# An antibody Fv against a GIY-YIG domain protein

An arginine near the end of the target chain sits among aromatic and acidic side chains of the starting antibody. The target is a GIY-YIG domain-containing protein from Bacteroidota, possibly a single domain of it.

Target sequence: MKYFIYILFSESSMIYYVGYTTDVSNRFVQHNEISVNSFTSKHRPWKLVAAFEVLGDESEAMRIERFIKKQKSSKFIEKIIDSNTELTGVLSKLVRVPSIRD

Starting Fv: VH: QVQLVQSGAEVKKPGASVKVSCKASGYKFTFYYMNWVRQAPGQGLEWMGDIRPKTGATQYDKKFQGRVTMTRDTSISTAYMELSRLRSDDTAVYYCAREFAYVFYLDGMDVWGQGTTVTVSS VL: DIQMTQSPSFLSASVGDRVTITCRASQGIYNNLAWYQQKPEKAPKRLIYAASNLQSGVPSRFSGSGSGTEFTLTISSLQPEDFATYYCQQYYSTPFTFGQGTKLEIK

This is the structural model for those sequences.
């Protein structure tokens, strides 16, 4: 079973959301359209700005998610979204999912 | 809040060039491709090309290759389209339109500029 | 290039009618199709993306369906503000292409 880290951006609130899932497309729809009374439902609409396959199990995905959230930095998130940024340290277990238009 | 504001109407003579600007606000300019689409009077929509603001990379429809140049200035969140050697059949409304490319899905053109009318007449 | 063919090119209908517009792609495009509404002297407005996803703020009387090569836009109960020209557009591969448009007029 493959796990993914994903990053959403709220254009209405100018904030990022970081999560993990086994199905990014389904999870994105839940955040953006279906969920009620959640943090993400309060900041719609969201754009999926990055996704990464986790080289590991759910424990690895949880560890990486916590690491990214612990930085408490939109600048850090913007850096890892940039496809030119080398993923090192804790993030070395991530493989970028490329944009469809390259 | 998300907005694309284009430069004003232009009247040009055949053989001249026109440069239309499209200023973006309310969103992360480099997250979106910028498309240019034109519409001749009474006609349908015609895609001209796009630019990736992050890199400056462009793609042009074959019909416009050699006459069109698309550029951007990320410091002011503005895209430009220049069309040279104008002909009367270049008379049209020119639109900019942003496009988000998802990692798993393409999204189409969700926000459009108001349009810039370019009239080419002698 | 992928050709997009809309049917019909012109449609006359009354308020309250159910309206269906079809769009055919010359090759498979999966669900990479958008529908736009354009009123005179206005920019196009996206109604539907990914063939069936309703744009936020668009009334629920609009719906889209289809995949591959055949797509439909449906307006379940036509309102006075819906008289406009409608375009489908593929965004599967460049050059992106539009259908020729369907002008929807009041009967």
């Amino acid at each position: 079973m493959k796990y993914f880290i994903y990053i959403l951006f709220s254009e209405s609130s100018m904030i990022y959301y970081v999560g993990y899932t086994t199905d990014v497309s389904n999870r994105f729809v839940q955040h953006n359209e279906i969920s009620v009374n959640s943090f993400t439902s309060k900041h719609r609409p969201w754009k999926l700005v990055a996704a990464f396959e986790v080289l590991g199990d759910e424990s690895e995905a949880m560890r990486i998610e916590r690491f990214i959230k612990k930085q408490k930095s939109s600048k850090f998130i913007e850096k890892i979204i940039d496809s030119n940024t080398e993923l090192t340290g804790v993030l070395s277990k991530l493989v970028r999912v490329p944009s469809i238009r390259d | 809040q998300v907005q694309l504001v284009q430069s004003g109407a232009e009247v040009k003579k055949p053989g001249a060039s026109v440069k239309v600007s499209c200023k973006a606000s309310g969103y992360k300019f480099t997250f979106y491709y910028m498309n240019w689409v034109r519409q001749a009077p009474g006609q349908g929509l015609e895609w001209m090309g796009d630019i990736r603001p992050k890199t400056g990379a462009t793609q042009y429809d074959k019909k416009f290759q050699g006459r069109v140049t698309m550029t951007r200035d990320t410091s002011i969140s503005t895209a430009y389209m220049e069309l040279s050697r104008l002909r009367s059949d270049d008379t049209a409304v020119y639109y900019c339109a942003r496009e988000f490319a998802y990692v798993f899905y393409l999204d189409g053109m969700d926000v459009w500029g108001q349009g810039t009318t370019v009239t080419v007449s002698s | 290039d992928i050709q997009m063919t809309q049917s019909p090119s012109f449609l006359s209908a009354s308020v309250g009618d159910r309206v269906t517009i079809t769009c055919r792609a010359s090759q498979g495009i999966y669900n990479n199709l958008a529908w736009y509404q354009q009123k005179p002297e206005k920019a196009p407005k996206r109604l539907i993306y990914a063939a069936s996803n309703l744009q936020s703020g668009v009334p629920s009387r609009f719906s889209g369906s289809g995949s591959g090569t055949e797509f439909t836009l449906t307006i379940s109960s036509l309102q006075p503000e819906d008289f406009a020209t409608y375009y489908c557009q593929q965004y599967y591969s460049t050059p992106f292409t539009f259908g020729q448009g369907t002008k929807l007029e009041i009967k």

Numbering runs sequentially along each chain and follows no antibody scheme. The arginine is target R101, and the site also includes target strand residues K47 to V49 and the acids E11, E78 and D82. Every structure and outcome here comes from computation, with nothing measured in the laboratory.

## Heavy-chain D50W and L106Y

In the starting design, heavy-chain D50 forms a salt bridge with target R101, while L106 rests against target I100 and R101. With both made aromatic, predicted binding is reduced. The variant cannot be placed reliably, so its contacts are unknown, but lost charge pairing and crowding around the arginine are plausible causes. The start remains the running best.

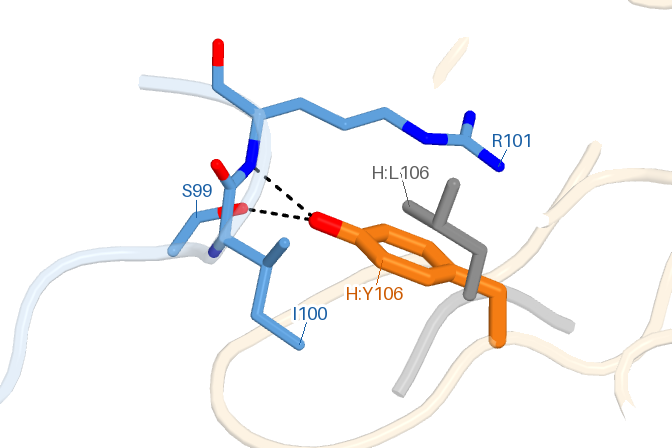
Heavy-chain L106Y beside target S99, I100 and R101, with the old side chain gray, the new one orange and target residues blue. Dashes in these pictures mark polar contacts in a single prediction; only those that persist from model to model count as bonds in the text.

## Heavy-chain Y33T and L106G

Heavy-chain Y33 and L106 both lie against target R101, with the leucine also reaching I100. Predicted affinity decreases sharply, and no dependable binding geometry emerges. The smaller residues probably leave the arginine's long side chain poorly covered.

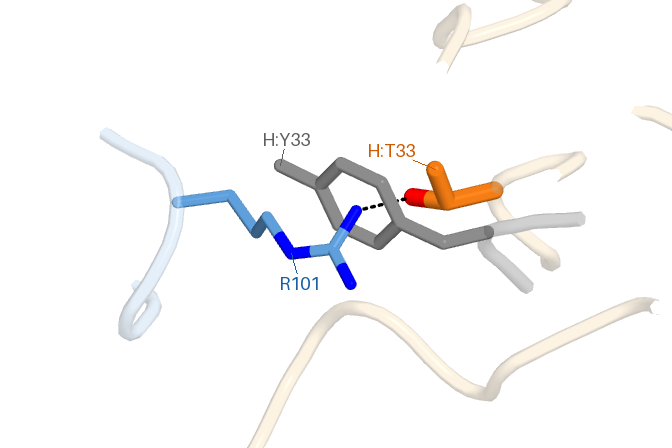
Heavy-chain Y33T beside target R101.

## Heavy-chain E99D and Y102R

Heavy-chain E99 pairs with target R101, and Y102 grazes target F28, W46 to L48, S99 and I100. This variant is much less likely to bind, by the model, and its placement is uncertain. Aspartate keeps the charge but may lack the reach, while the added arginine could be repelled by target K47.

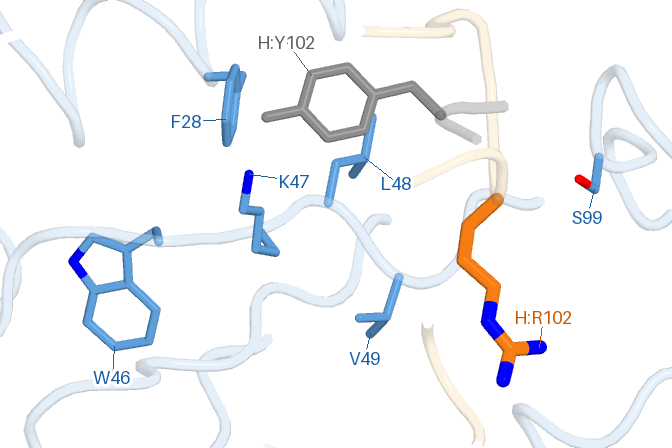
Heavy-chain Y102R among target F28, W46, K47, L48, V49 and S99.

## Heavy-chain Y33R and R98E

Heavy-chain Y33 contacts target R101, while heavy-chain R98 bridges to target E11 and lies near the positive K47. The replacements are predicted to destabilize the complex greatly. No trustworthy structure results, though each could bring like charges together: arginine beside R101, glutamate beside E11.

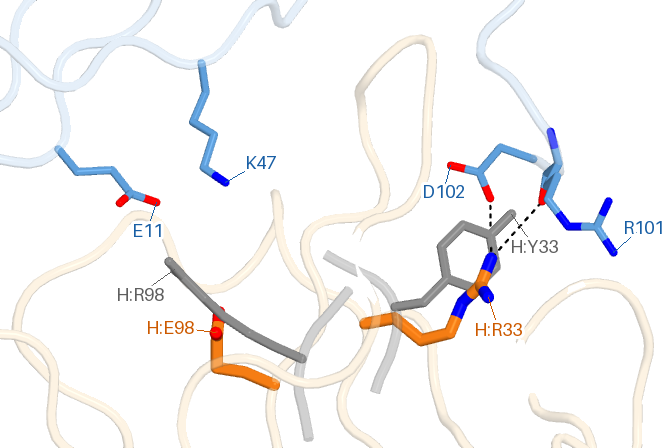
Heavy-chain Y33R and R98E with target E11, K47, R101 and D102.

## Heavy-chain Y32H, F100H and A101N

Heavy-chain Y32 hydrogen-bonds to target E11, F100 covers target K47 to V49, and A101 touches target R101. Together the replacements are predicted to be very harmful, leaving the interface unresolved. Histidine may cover the largely nonpolar strand less well than phenylalanine, and asparagine may not fit where alanine does.

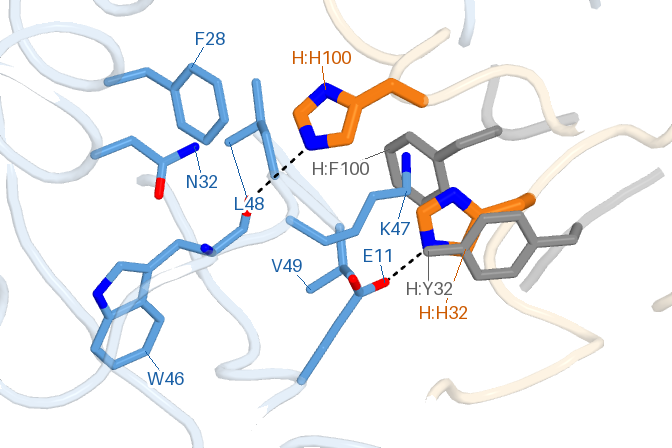
Heavy-chain F100H and Y32H with target E11, F28, N32 and W46 to V49.

## Heavy-chain F104Q and L106I

Heavy-chain F104 sits on target V24 and V97, and L106 on target I100 and R101. Predicted binding is greatly reduced, with no clear docking arrangement. Polar glutamine is probably a poor partner for the valines, although isoleucine's different branching may also matter.

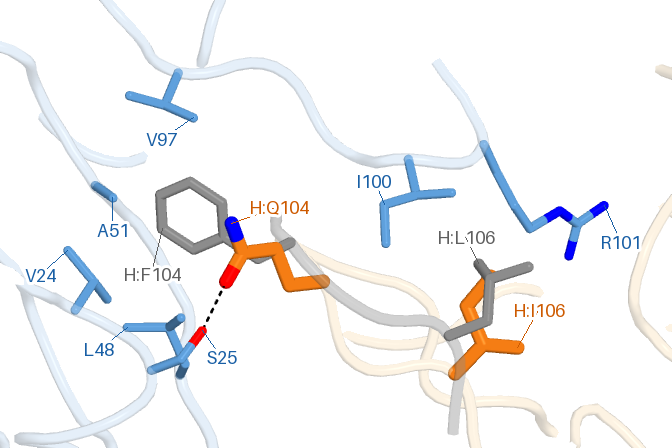
Heavy-chain F104Q and L106I with target residues including V24, L48, V97, I100 and R101.

## Heavy-chain D107R and light-chain F96Y

Heavy-chain D107 makes a salt bridge with target K47, and light-chain F96 leans on target R101. The model rates this variant far less likely to bind and cannot position it with confidence. Charge reversal opposite the lysine is a likely cost, but the effect of the added hydroxyl cannot be separated from it.

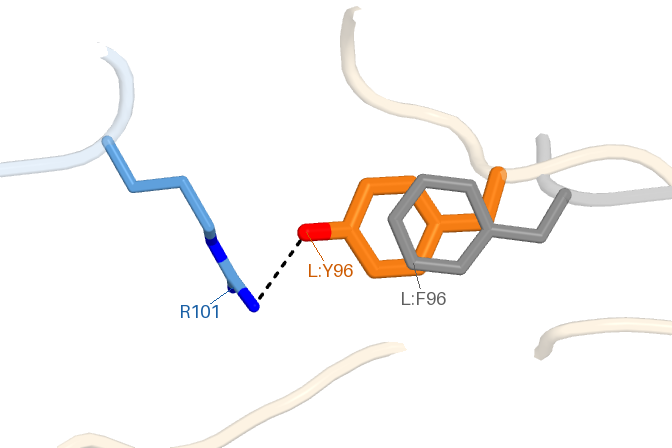
Light-chain F96Y beside target R101.

## Heavy-chain V103K and Y105S

Heavy-chain V103 contacts target L48, whereas Y105 only brushes target I100. Predicted affinity decreases. The new contacts are uncertain, but placing a charged lysine against leucine would plausibly cost hydration without supplying an ionic partner.

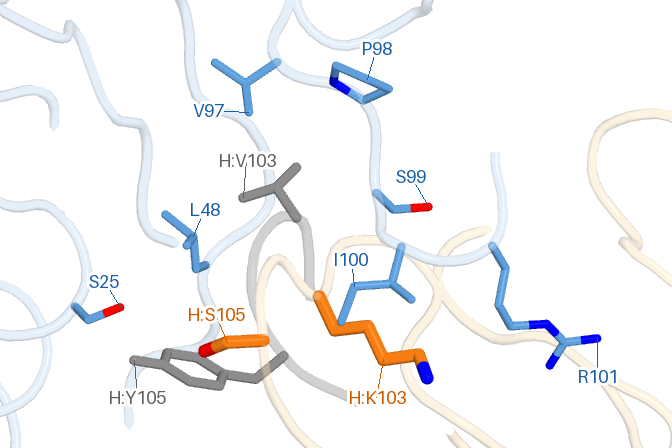
Heavy-chain V103K and Y105S with target S25, L48 and V97 to R101.

## Heavy-chain Y32K, Q59W and R98Y

Heavy-chain Y32 and R98 both engage target E11, and Q59 lightly touches target R101. The combination is predicted to be strongly destabilizing and yields no reliable geometry. Lysine may fail to reproduce the tyrosine's packing, or the new rings may crowd their neighbours.

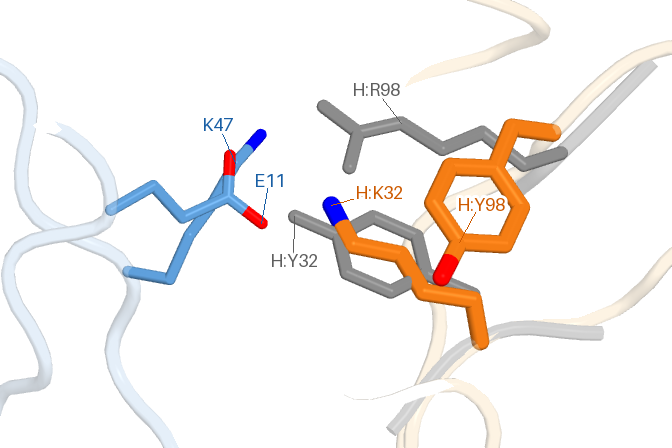
Heavy-chain Y32K and R98Y, laid onto the earlier design's pose, with target E11 and K47.

## Heavy-chain Y32G and D107S

Heavy-chain Y32 packs against and hydrogen-bonds to target E11, while D107 pairs with target K47. Predicted affinity falls steeply, and the start is still the running best. The binding mode is unresolved, but glycine and serine lack the ring and charge used in those contacts, which may explain the loss.

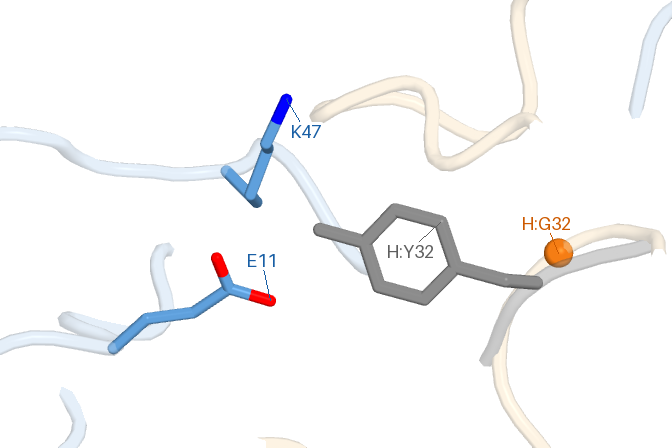
Heavy-chain Y32G, laid onto the earlier design's pose, with target E11 and K47.

## Heavy-chain F31I, K54L and D107E

Heavy-chain F31 lies on target F9 and V49, while K54 and D107 form salt bridges with target D82 and K47, respectively. Predicted binding is improved, and all three replacements carry forward into the running best.

Heavy-chain I31 keeps the old contacts and adds target K47. Heavy-chain L54 trades the salt bridge for packing against target I81 and D82, and E107 preserves the bridge to target K47. Elsewhere, heavy-chain K28, Y102 and V103 gain contact with target M14, A50 and A51, respectively, while heavy-chain R98 loses its bridge to E11. Broader nonpolar packing seems to outweigh the lost ion pairs, though no single replacement can be credited.

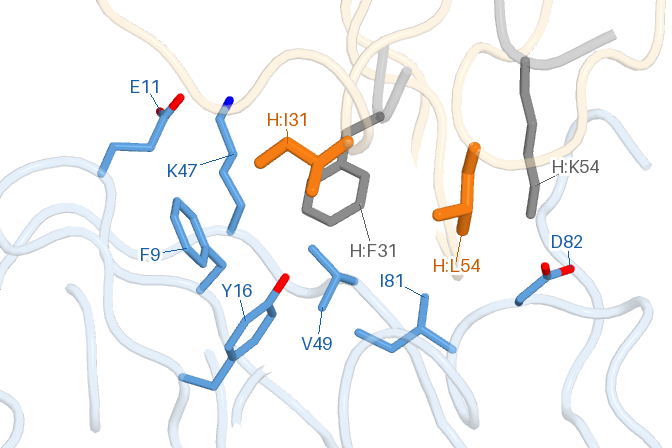
Heavy-chain F31I and K54L with target F9, E11, Y16, K47, V49, I81 and D82.

## Heavy-chain K28R, A101Q and F104H

Heavy-chain K28 lies along target F9 and M14 and pairs with E78. Heavy-chain A101 touches target R101, and F104 now covers target V24, L48 and V97. Replacing them is predicted to be highly harmful, so the running best stands. With no dependable structure, one can only infer that glutamine crowds the arginine or that histidine suits the nonpolar patch poorly.

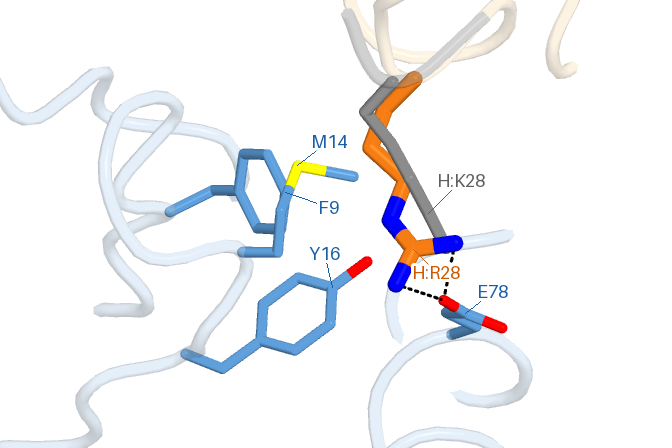
Heavy-chain K28R with target F9, M14, Y16 and E78.

## Heavy-chain R52Q and light-chain Y92K

Heavy-chain R52 skims target I81 and S83, and light-chain Y92 has no consistent contact with the target. The pair is predicted to stabilize the complex, and both replacements join the running best.

Neither new side chain touches the target steadily, so direct contacts do not explain the gain. Heavy-chain T55 acquires a backbone hydrogen bond to target N84 and Y105 reaches target L48, while Y102 leaves target A50. A small resettling of the loops may be responsible.

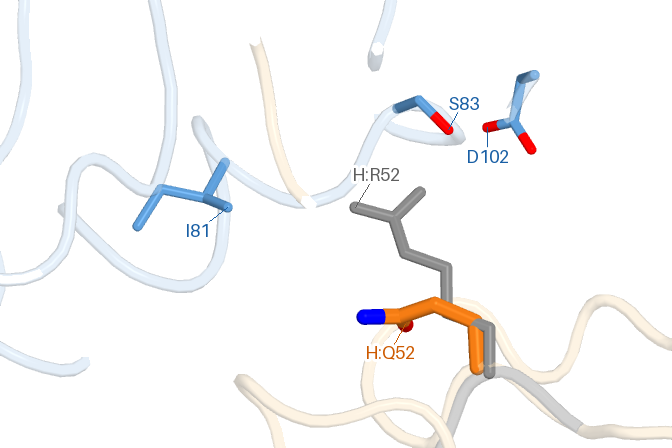
Heavy-chain R52Q with target I81, S83 and D102.

## Heavy-chain T55D and L106P, light-chain Y91D

Heavy-chain T55 contacts target D82 and N84, L106 covers target I100 and R101, and light-chain Y91 makes no lasting contact. Relative to the running best, predicted binding is reduced.

Heavy-chain D55 hydrogen-bonds to target S83, P106 retains only target I100, and light-chain D91 stays unengaged. Heavy-chain Y33 gains a hydrogen bond to target S99. However, the backbone hydrogen bond between heavy-chain V103 and target I100 disappears, as does the packing of heavy-chain E99 on R101 and Y105 on F28. Proline may be distorting the third heavy-chain binding loop, CDR-H3.

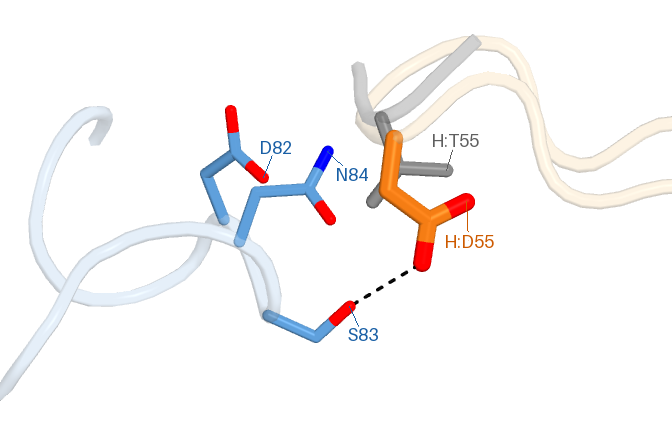
Heavy-chain T55D with target D82, S83 and N84.

## Heavy-chain T55D, F104G and L106P

Heavy-chain T55 and L106 start with the contacts just described, and F104 rests on target V24 and L48. This time predicted affinity decreases greatly. Heavy-chain G104 has no stable contact, and D55 bonds to target S83 but lies near the like-charged D82. Heavy-chain P106 again keeps only I100, and V103 again loses its backbone bond. The deeper loss points to the missing ring, although the two variants also differ at light-chain position 91.

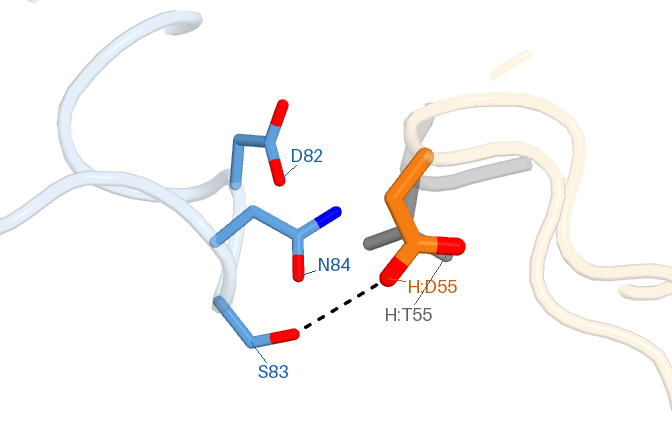
Heavy-chain T55D beside target D82, S83 and N84.

## Heavy-chain T30S and F104G, light-chain Y91D

Of these residues, only heavy-chain F104 consistently touches the target, at V24 and L48. By the model, the variant is much less likely to bind. The glycine merely grazes target I100, and the other new residues remain unengaged. Heavy-chain Y102 takes over target A50 from V103, T55 loses its bond to target N84, and E99 its packing on target R101. Removal of the phenyl ring is the likeliest cause, though it is not tested alone.

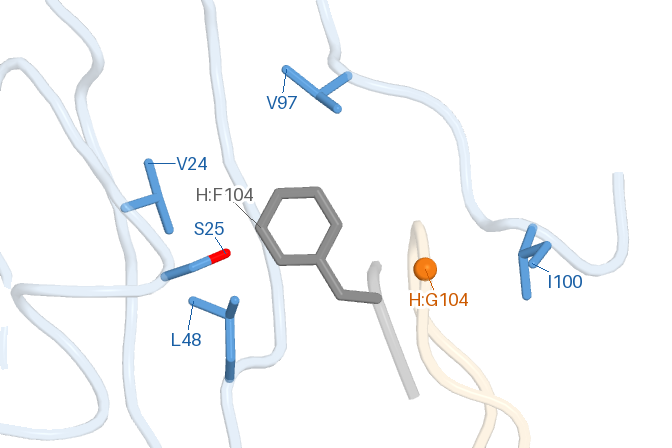
Heavy-chain F104G with target V24, S25, L48, V97 and I100.

## Heavy-chain F31I, R52Q, K54L and D107E with light-chain Y92K

The best design overall carries these five replacements. Its predicted binding is greatly improved over the start, with moderate confidence in the modelled interface.

Final Fv: VH: QVQLVQSGAEVKKPGASVKVSCKASGYKFTIYYMNWVRQAPGQGLEWMGDIQPLTGATQYDKKFQGRVTMTRDTSISTAYMELSRLRSDDTAVYYCAREFAYVFYLEGMDVWGQGTTVTVSS VL: DIQMTQSPSFLSASVGDRVTITCRASQGIYNNLAWYQQKPEKAPKRLIYAASNLQSGVPSRFSGSGSGTEFTLTISSLQPEDFATYYCQQYKSTPFTFGQGTKLEIK

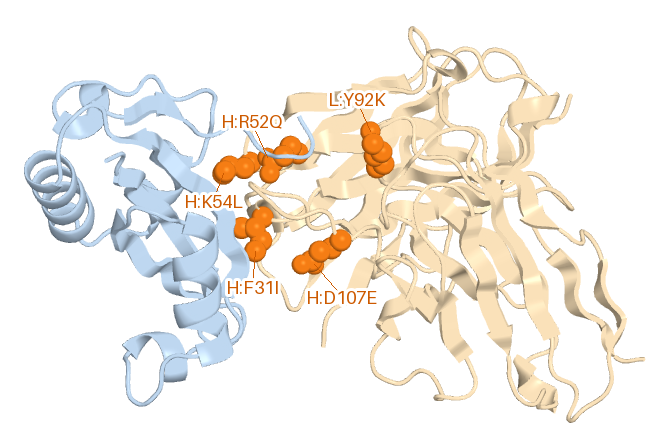
The final complex, with the target pale blue, the binder pale orange and side chains that differ from the start as orange spheres.

## What this target wants from a binder

The predictions favor enclosing target R101 with acids at heavy-chain 50 and 99, aromatic rings at heavy-chain 33 and light-chain 96, and heavy-chain A101 and L106. They also favor hydrophobic CDR-H3 residues, with F100 on target K47, V103 on L48, and especially F104 on V24 and L48. Around this core, the preferred design places an acid at heavy-chain 107 opposite K47, heavy-chain Y32 against E11, and heavy-chain K28 against E78. Aliphatic side chains at heavy-chain 31 and 54 meet the target's F9/V49 and I81 surfaces.

Because the replacements come in groups, each positional preference is an inference. Taken together, the predictions argue against stripping or crowding the arginine's surroundings, bringing like charges together, making the hydrophobic CDR-H3 residues small or polar, and putting proline at heavy-chain 106.